Sequence variants of a minibinder against a DUF302 protein

The target is a DUF302 domain-containing protein from Hyphomicrobiales.

Target sequence: MRKTIGALRGEGFGIITEIDVKKTLKEKLGVEFRNYRILGACNPKLAYEALQLEGKIGTMLPCNVVVNEIAQGRTEVAAIDPVASMQAIDNPQLKQSAERVRTLLQNVIESLKG

Starting binder sequence: SNHGKFGPMSEKERKAFIADLELAISLVRKLMKKLAKDGEEDADLIRLFRALRKILRAVKNGKPDNLFRVEIDDN

Structure prediction before any mutation:
Amino acid sequence: MRKTIGALRGEGFGIITEIDVKKTLKEKLGVEFRNYRILGACNPKLAYEALQLEGKIGTMLPCNVVVNEIAQGRTEVAAIDPVASMQAIDNPQLKQSAERVRTLLQNVIESLKG
Amino acid sequence: SNHGKFGPMSEKERKAFIADLELAISLVRKLMKKLAKDGEEDADLIRLFRALRKILRAVKNGKPDNLFRVEIDDN
């Protein structure tokens, strides 16, 4: 978990939201769930630039990063391609911004390999 | 093989990711329905439900290669 947050910060992302799914389900329902966290990561400069191009994109920010313990001692870190997330908005200028975010997220994922 | 590398998930990995999301959504929905019968709402559960559905929608509506992943050994 801390390695993922550190890698995101290293690429200029701030963590705006964190949802601990295991803790929430345990506290609210009394059920056990695997370690599963949803991080909302935002690069403030790129988010500002994207909002200047298209105000509707605010409903698609921040970028979601899922940290999921898929087996004991094995953790999957997954990020949704922001280019794919922005396909619903018909604004070609957003593609360049989304591709910059994609590159940063790819760097995050690559750095976690070790 | 791209297993454990950045880039698109395999179809098997994608199906497992979706199955985990759907299970979590089902549990949260059941709890929200139970609370609603008592006239109650929980802001944390609503936020969680929305976040899970947003992720599921993005995965299902995108191309199969719309997720980048890595596996980390916690040992």

All structures here are computed, and each mutation's effect is inferred from those predictions rather than measured.

1. What does L67V, in the binder's strand, do to the starting design? Result: it is expected to enhance affinity. Leu67 rests against target Ile80, while Val67 touches both Ile80 and Ala78. Valine's branched side chain favors strands, which may help it sit against this one. The variant becomes the parent, the design on which further mutations are made and judged.

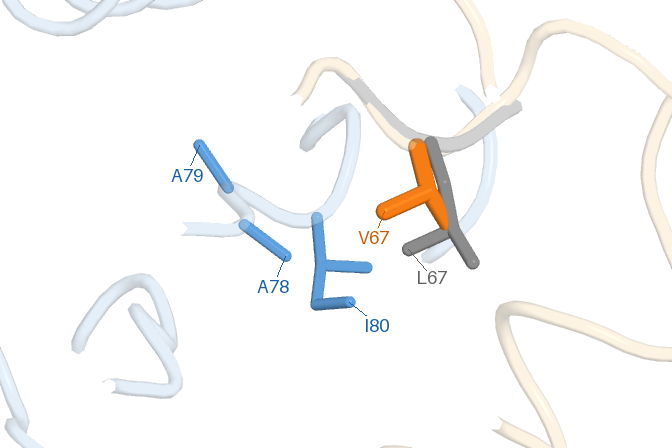
L67V beside target Ala78, Ala79 and Ile80, with the old side chain gray, the new one orange and target residues blue. Here and below, any dashes link polar atoms that lie close in one sampled model; the text goes by what most predictions agree on, which may be fewer bonds.

2. Does D74N, in the binder's terminal loop, make a difference? Result: predicted affinity is about the same, so the parent stays. Asn74 removes a negative charge near target Glu69 and keeps the hydrogen bonds to target Gly73 and Thr75. The repulsion apparently costs little at the end of the chain.

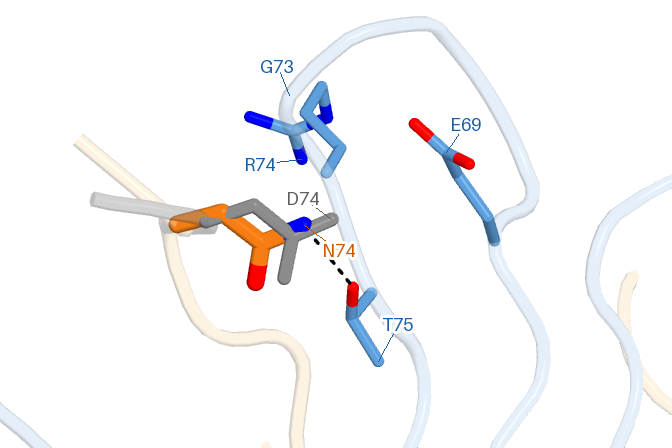
D74N with target Glu69, Gly73 and Thr75.

3. How does F6I, in the binder's opening loop, fare? Result: no real change in affinity is expected, and the mutation is not kept. Ile6 loses target Gln106 but still meets Ile109, Glu110 and Lys113, suggesting that this target helix does not need an aromatic ring here.

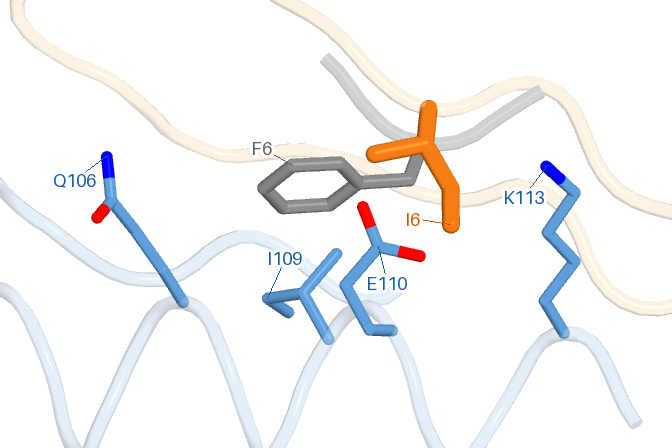
F6I with target Gln106, Ile109, Glu110 and Lys113.

4. What happens when L31E puts a charge in the binder's first helix? Result: it is expected to enhance affinity greatly, and it joins the parent. Leu31 lies against target Lys28 and Leu29, whereas Glu31 touches only Leu29. An acidic group may suit the surroundings of the positive Lys28, but no salt bridge from Glu31 appears, so the contacts do not explain the size of the gain.

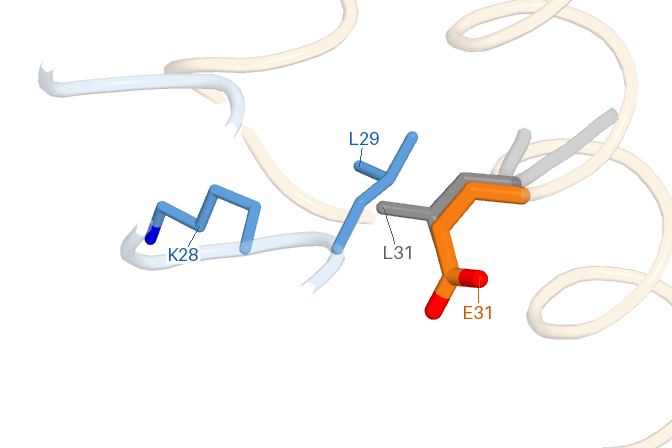
L31E beside target Lys28 and Leu29.

5. What is the effect of F17L, earlier in the same helix? Result: a large drop in affinity is predicted, and the parent keeps Phe17. Its ring lies on target Val66 and Ala78, while Leu17 loses both and only grazes target Tyr36. Leucine is hydrophobic too, but probably lacks the reach and shape to cover this patch.

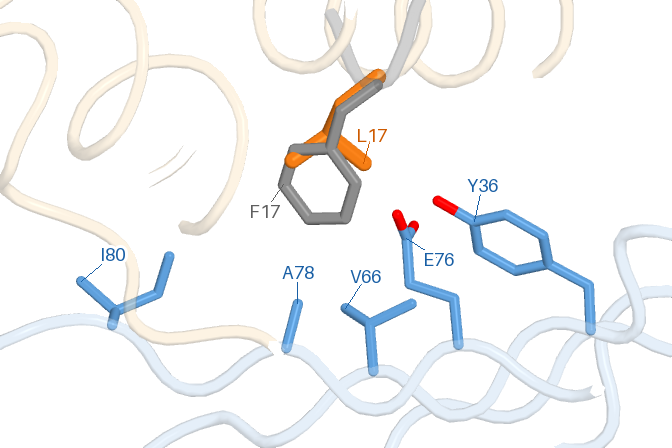
F17L with target Tyr36, Val66 and Ala78.

6. How does I55L, in the binder's second helix, compare with the parent? Result: affinity is expected to stay about level, and Ile55 remains. Both side chains contact target Ile38, Asn64 and Ile80, and leucine adds Val66. The site seems to accept either branching pattern in a nonpolar residue of this size.

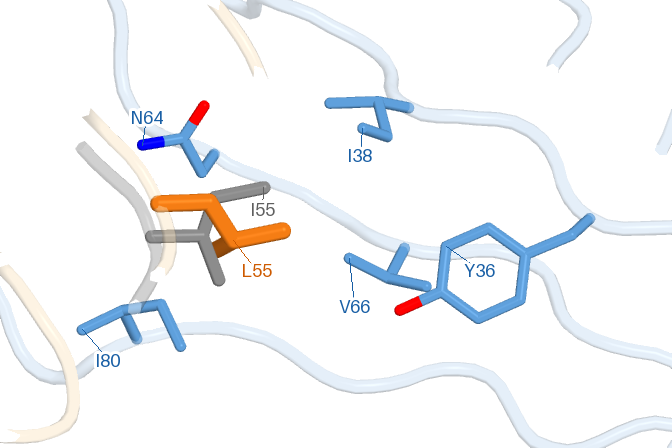
I55L among target Ile38, Asn64, Val66 and Ile80.

7. And what of I55H at the same position? Result: it is expected to reduce affinity sharply and is set aside. His55 keeps isoleucine's partners, reaches target Val66 and forms hydrogen bonds with target Tyr36 and Asn64, while binder Phe17 loses its contact with Val66. Burying a polar ring may cost more than the new bonds repay.

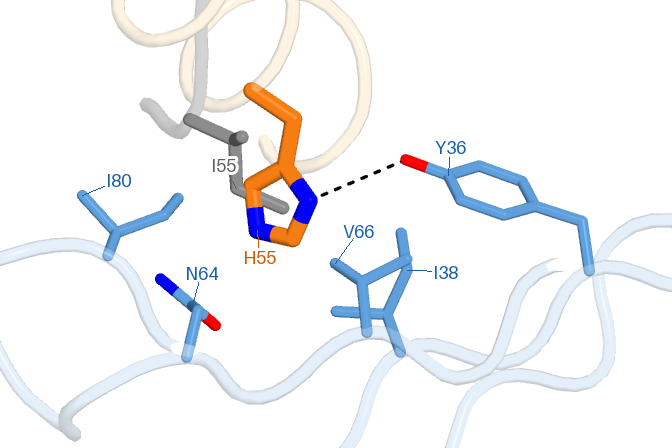
I55H with target Tyr36, Ile38, Asn64, Val66 and Ile80.

8. What follows when F17Y adds a hydroxyl to the binder's ring? Result: modelled affinity falls steeply, so the parent is unchanged. Where Phe17 sits firmly on target Val66 and Ala78, Tyr17 only brushes them, along with Tyr36 and Glu76. The hydroxyl probably keeps the ring from settling on this nonpolar surface.

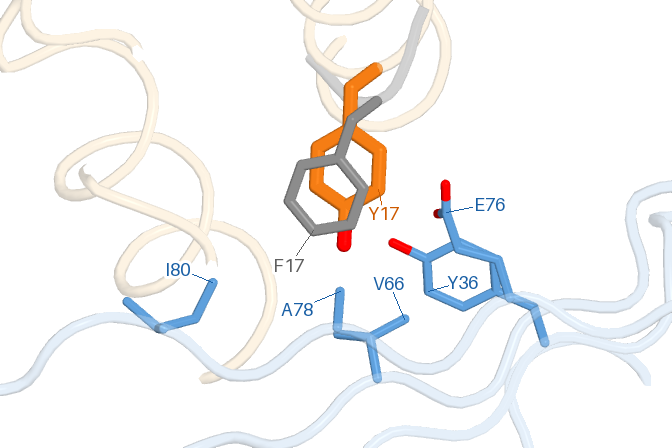
F17Y with target Tyr36, Val66, Glu76 and Ala78.

9. How does L45Y, in the binder's second helix, turn out? Result: it is expected to reduce affinity greatly, and Leu45 is retained. Leucine contacts target Lys28; tyrosine also touches Leu29 and forms a hydrogen bond with the Lys28 backbone. However, binder Asp42 no longer packs against Lys28, so the larger ring may disturb the arrangement around that lysine.

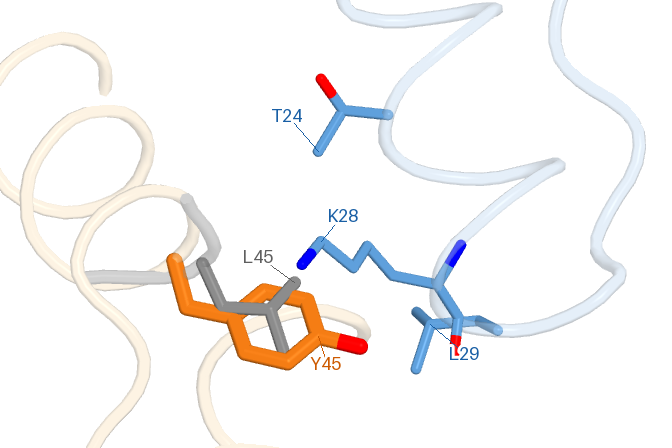
L45Y beside target Thr24, Lys28 and Leu29.

10. What does a small polar side chain do in I55S? Result: much weaker binding is predicted, and the variant is dropped. Ser55 forms a hydrogen bond with target Asn64 but gives up isoleucine's packing against Ile38, Asn64 and Ile80. As with histidine, a hydrogen bond seems a poor substitute for a well-fitted nonpolar side chain.

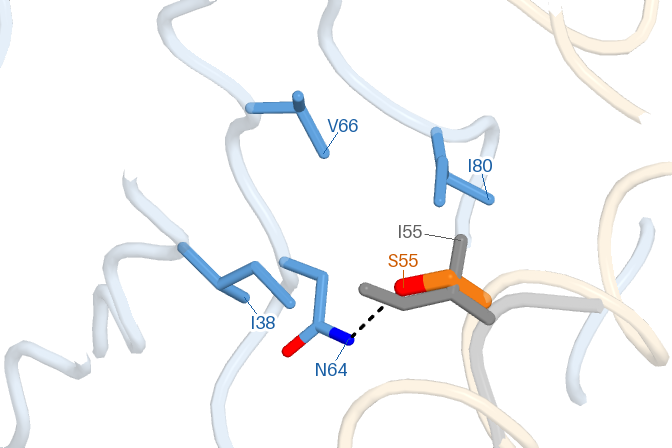
I55S with target Ile38, Asn64 and Ile80.

11. What comes of pairing F6A in the opening loop with A58M in the second helix? Result: together they are expected to enhance affinity, and both enter the parent. Ala6 still touches target Ile109, Glu110 and Lys113. Binder Ala58 hardly reaches target Ile80 and Ala84, whereas Met58 lies against Ile80 and Ser85. The longer side chain plausibly fills spare room, though neither mutation is tested alone.

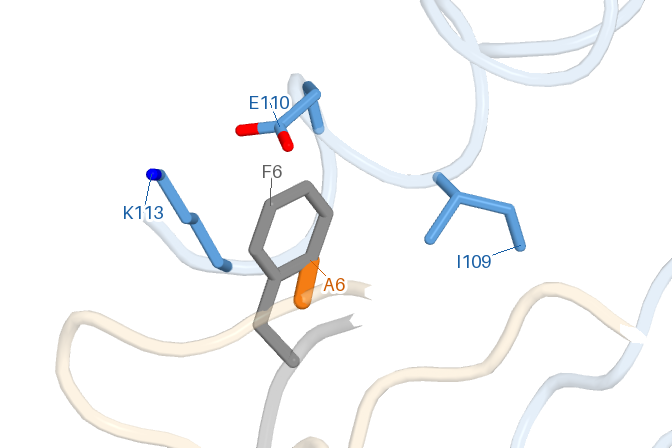
F6A with target Ile109, Glu110 and Lys113.

12. How do L48Y and K54T, both in the second helix, act together? Result: the pair is expected to reduce affinity severely and is not adopted. In the parent, Leu48 nestles against target Ile19, Val21 and Thr24, while Lys54 touches target Met60 and forms hydrogen bonds with Asn64 and the Pro62 backbone. The variant cannot be placed reliably on the target, so its contacts are unknown. Crowding by tyrosine, loss of lysine's bonds, or both could be responsible.

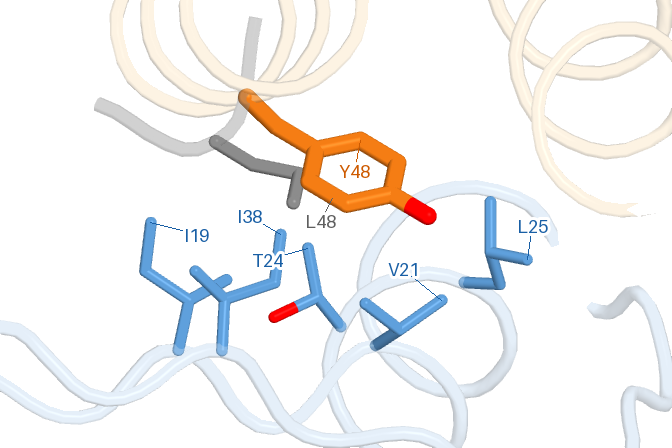
L48Y with target Ile19, Val21 and Thr24.

13. Does F68Y, in the binder's strand, shift the balance? Result: expected affinity is essentially unchanged, and Phe68 stays. Both residues form a backbone hydrogen bond with target Ala79 and touch Gln106. Tyrosine trades target Asp81 and Arg102 for Ile109 and Glu110, with a hydrogen bond to the latter, while binder Arg69 loses its salt bridge to target Glu76. The gains and losses may cancel.

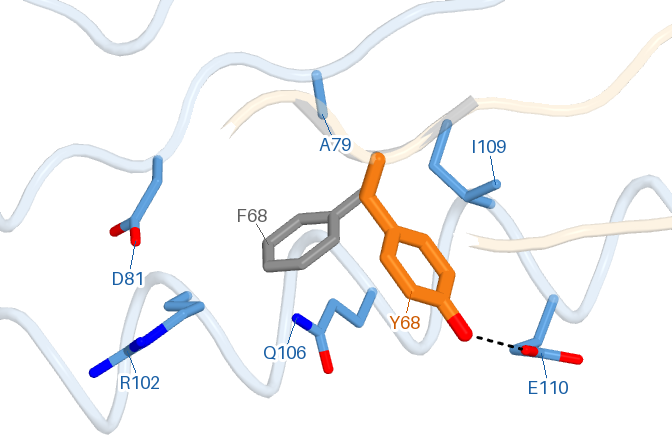
F68Y with target Asp81, Arg102, Gln106, Ile109 and Glu110.

14. What if D38K, in the first helix, accompanies F68Y? Result: predicted affinity again roughly matches the parent's, and neither is kept. Binder position 38 makes no consistent target contact with either charge. Tyr68 again bonds to target Glu110 and binder Arg69 again loses its salt bridge, so the charge reversal appears to add little.

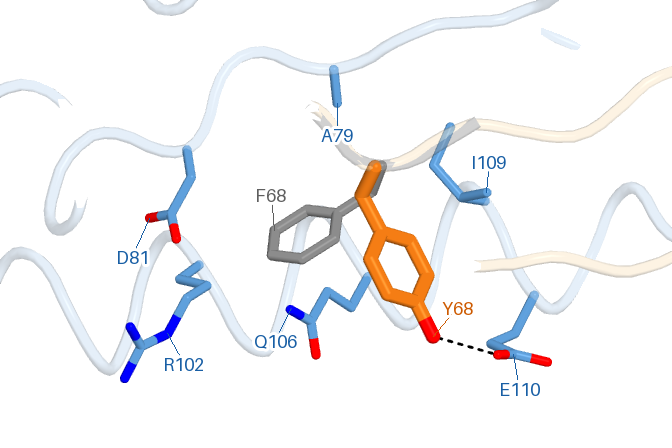
F68Y beside target Ala79, Gln106, Ile109 and Glu110.

15. Where does combining F17L and E31D in the first helix lead? Result: this variant is expected to reduce affinity, and the parent stands. Asp31 touches target Leu29 as Glu31 does, but Leu17 loses phenylalanine's contacts with target Val66, Ala78 and Ile80. Variant 5 points to F17L as the likely cause, leaving the effect of E31D uncertain.

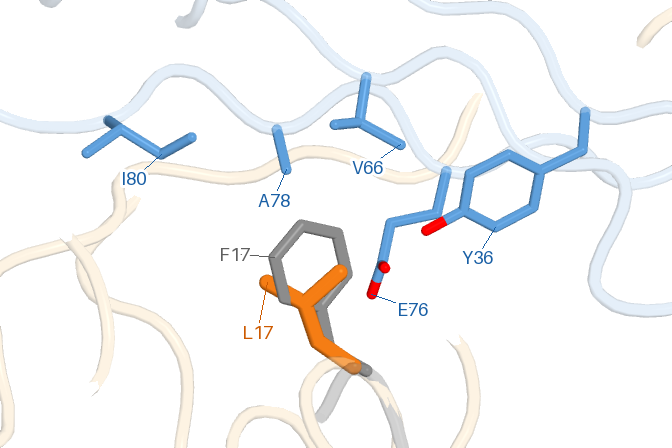
F17L with target Tyr36, Val66, Ala78 and Ile80.

16. What do A6K in the opening loop and F17M in the first helix do together? Result: lower affinity is predicted, so neither is carried forward. Lys6 keeps target Lys113 but loses Ile109 and Glu110, and Met17 keeps target Val66 but loses Ala78 and Ile80. A flexible chain may cover this patch less well than a flat ring, although the two effects cannot be separated.

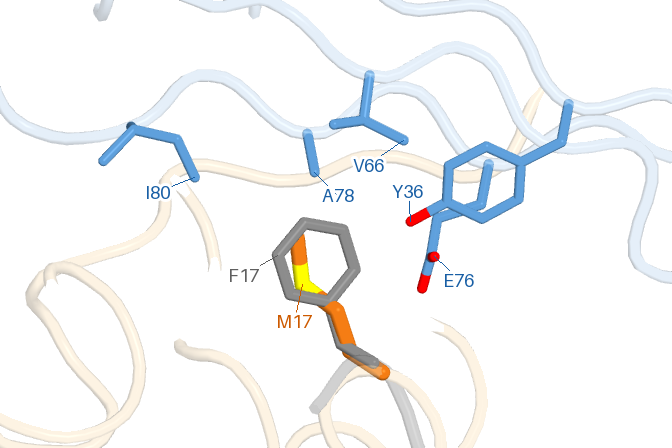
F17M with target Val66, Ala78 and Ile80.

The best design overall is variant 11, which carries F6A, L31E, A58M and L67V and is predicted to bind far more strongly than the starting binder.

Final binder sequence: SNHGKAGPMSEKERKAFIADLELAISLVRKEMKKLAKDGEEDADLIRLFRALRKILRMVKNGKPDNVFRVEIDDN

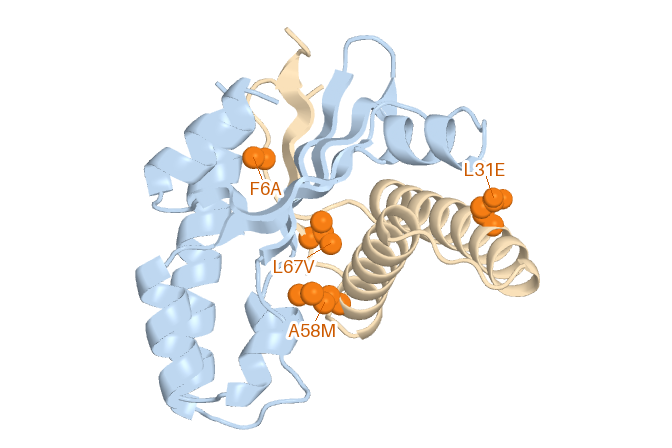
The whole final complex, with the target pale blue, the binder pale orange and side chains that differ from the start as orange spheres.

The predictions favor a binder whose strand pairs with the target's, with the backbones of binder Phe68, Val70 and Ile72 bonded to target Ala79, Val77 and Thr75. Valine is preferred to leucine at binder position 67. Over the neighboring nonpolar surface, they favor phenylalanine at binder position 17 and isoleucine or leucine at 55, with methionine at 58 supported only in combination with alanine at 6. Around target Lys28 and Leu29, the favored binder has glutamate at 31, leucine at 45 and salt bridges from Asp42 and Asp44.

Binder positions 6, 38, 68 and 74 appear to tolerate some change. The predictions disfavor leucine or tyrosine at 17, polar residues at 55, tyrosine at 45, and the pairs L48Y with K54T and A6K with F17M. On this target, they generally favor preserving a close nonpolar fit over adding hydrogen bonds.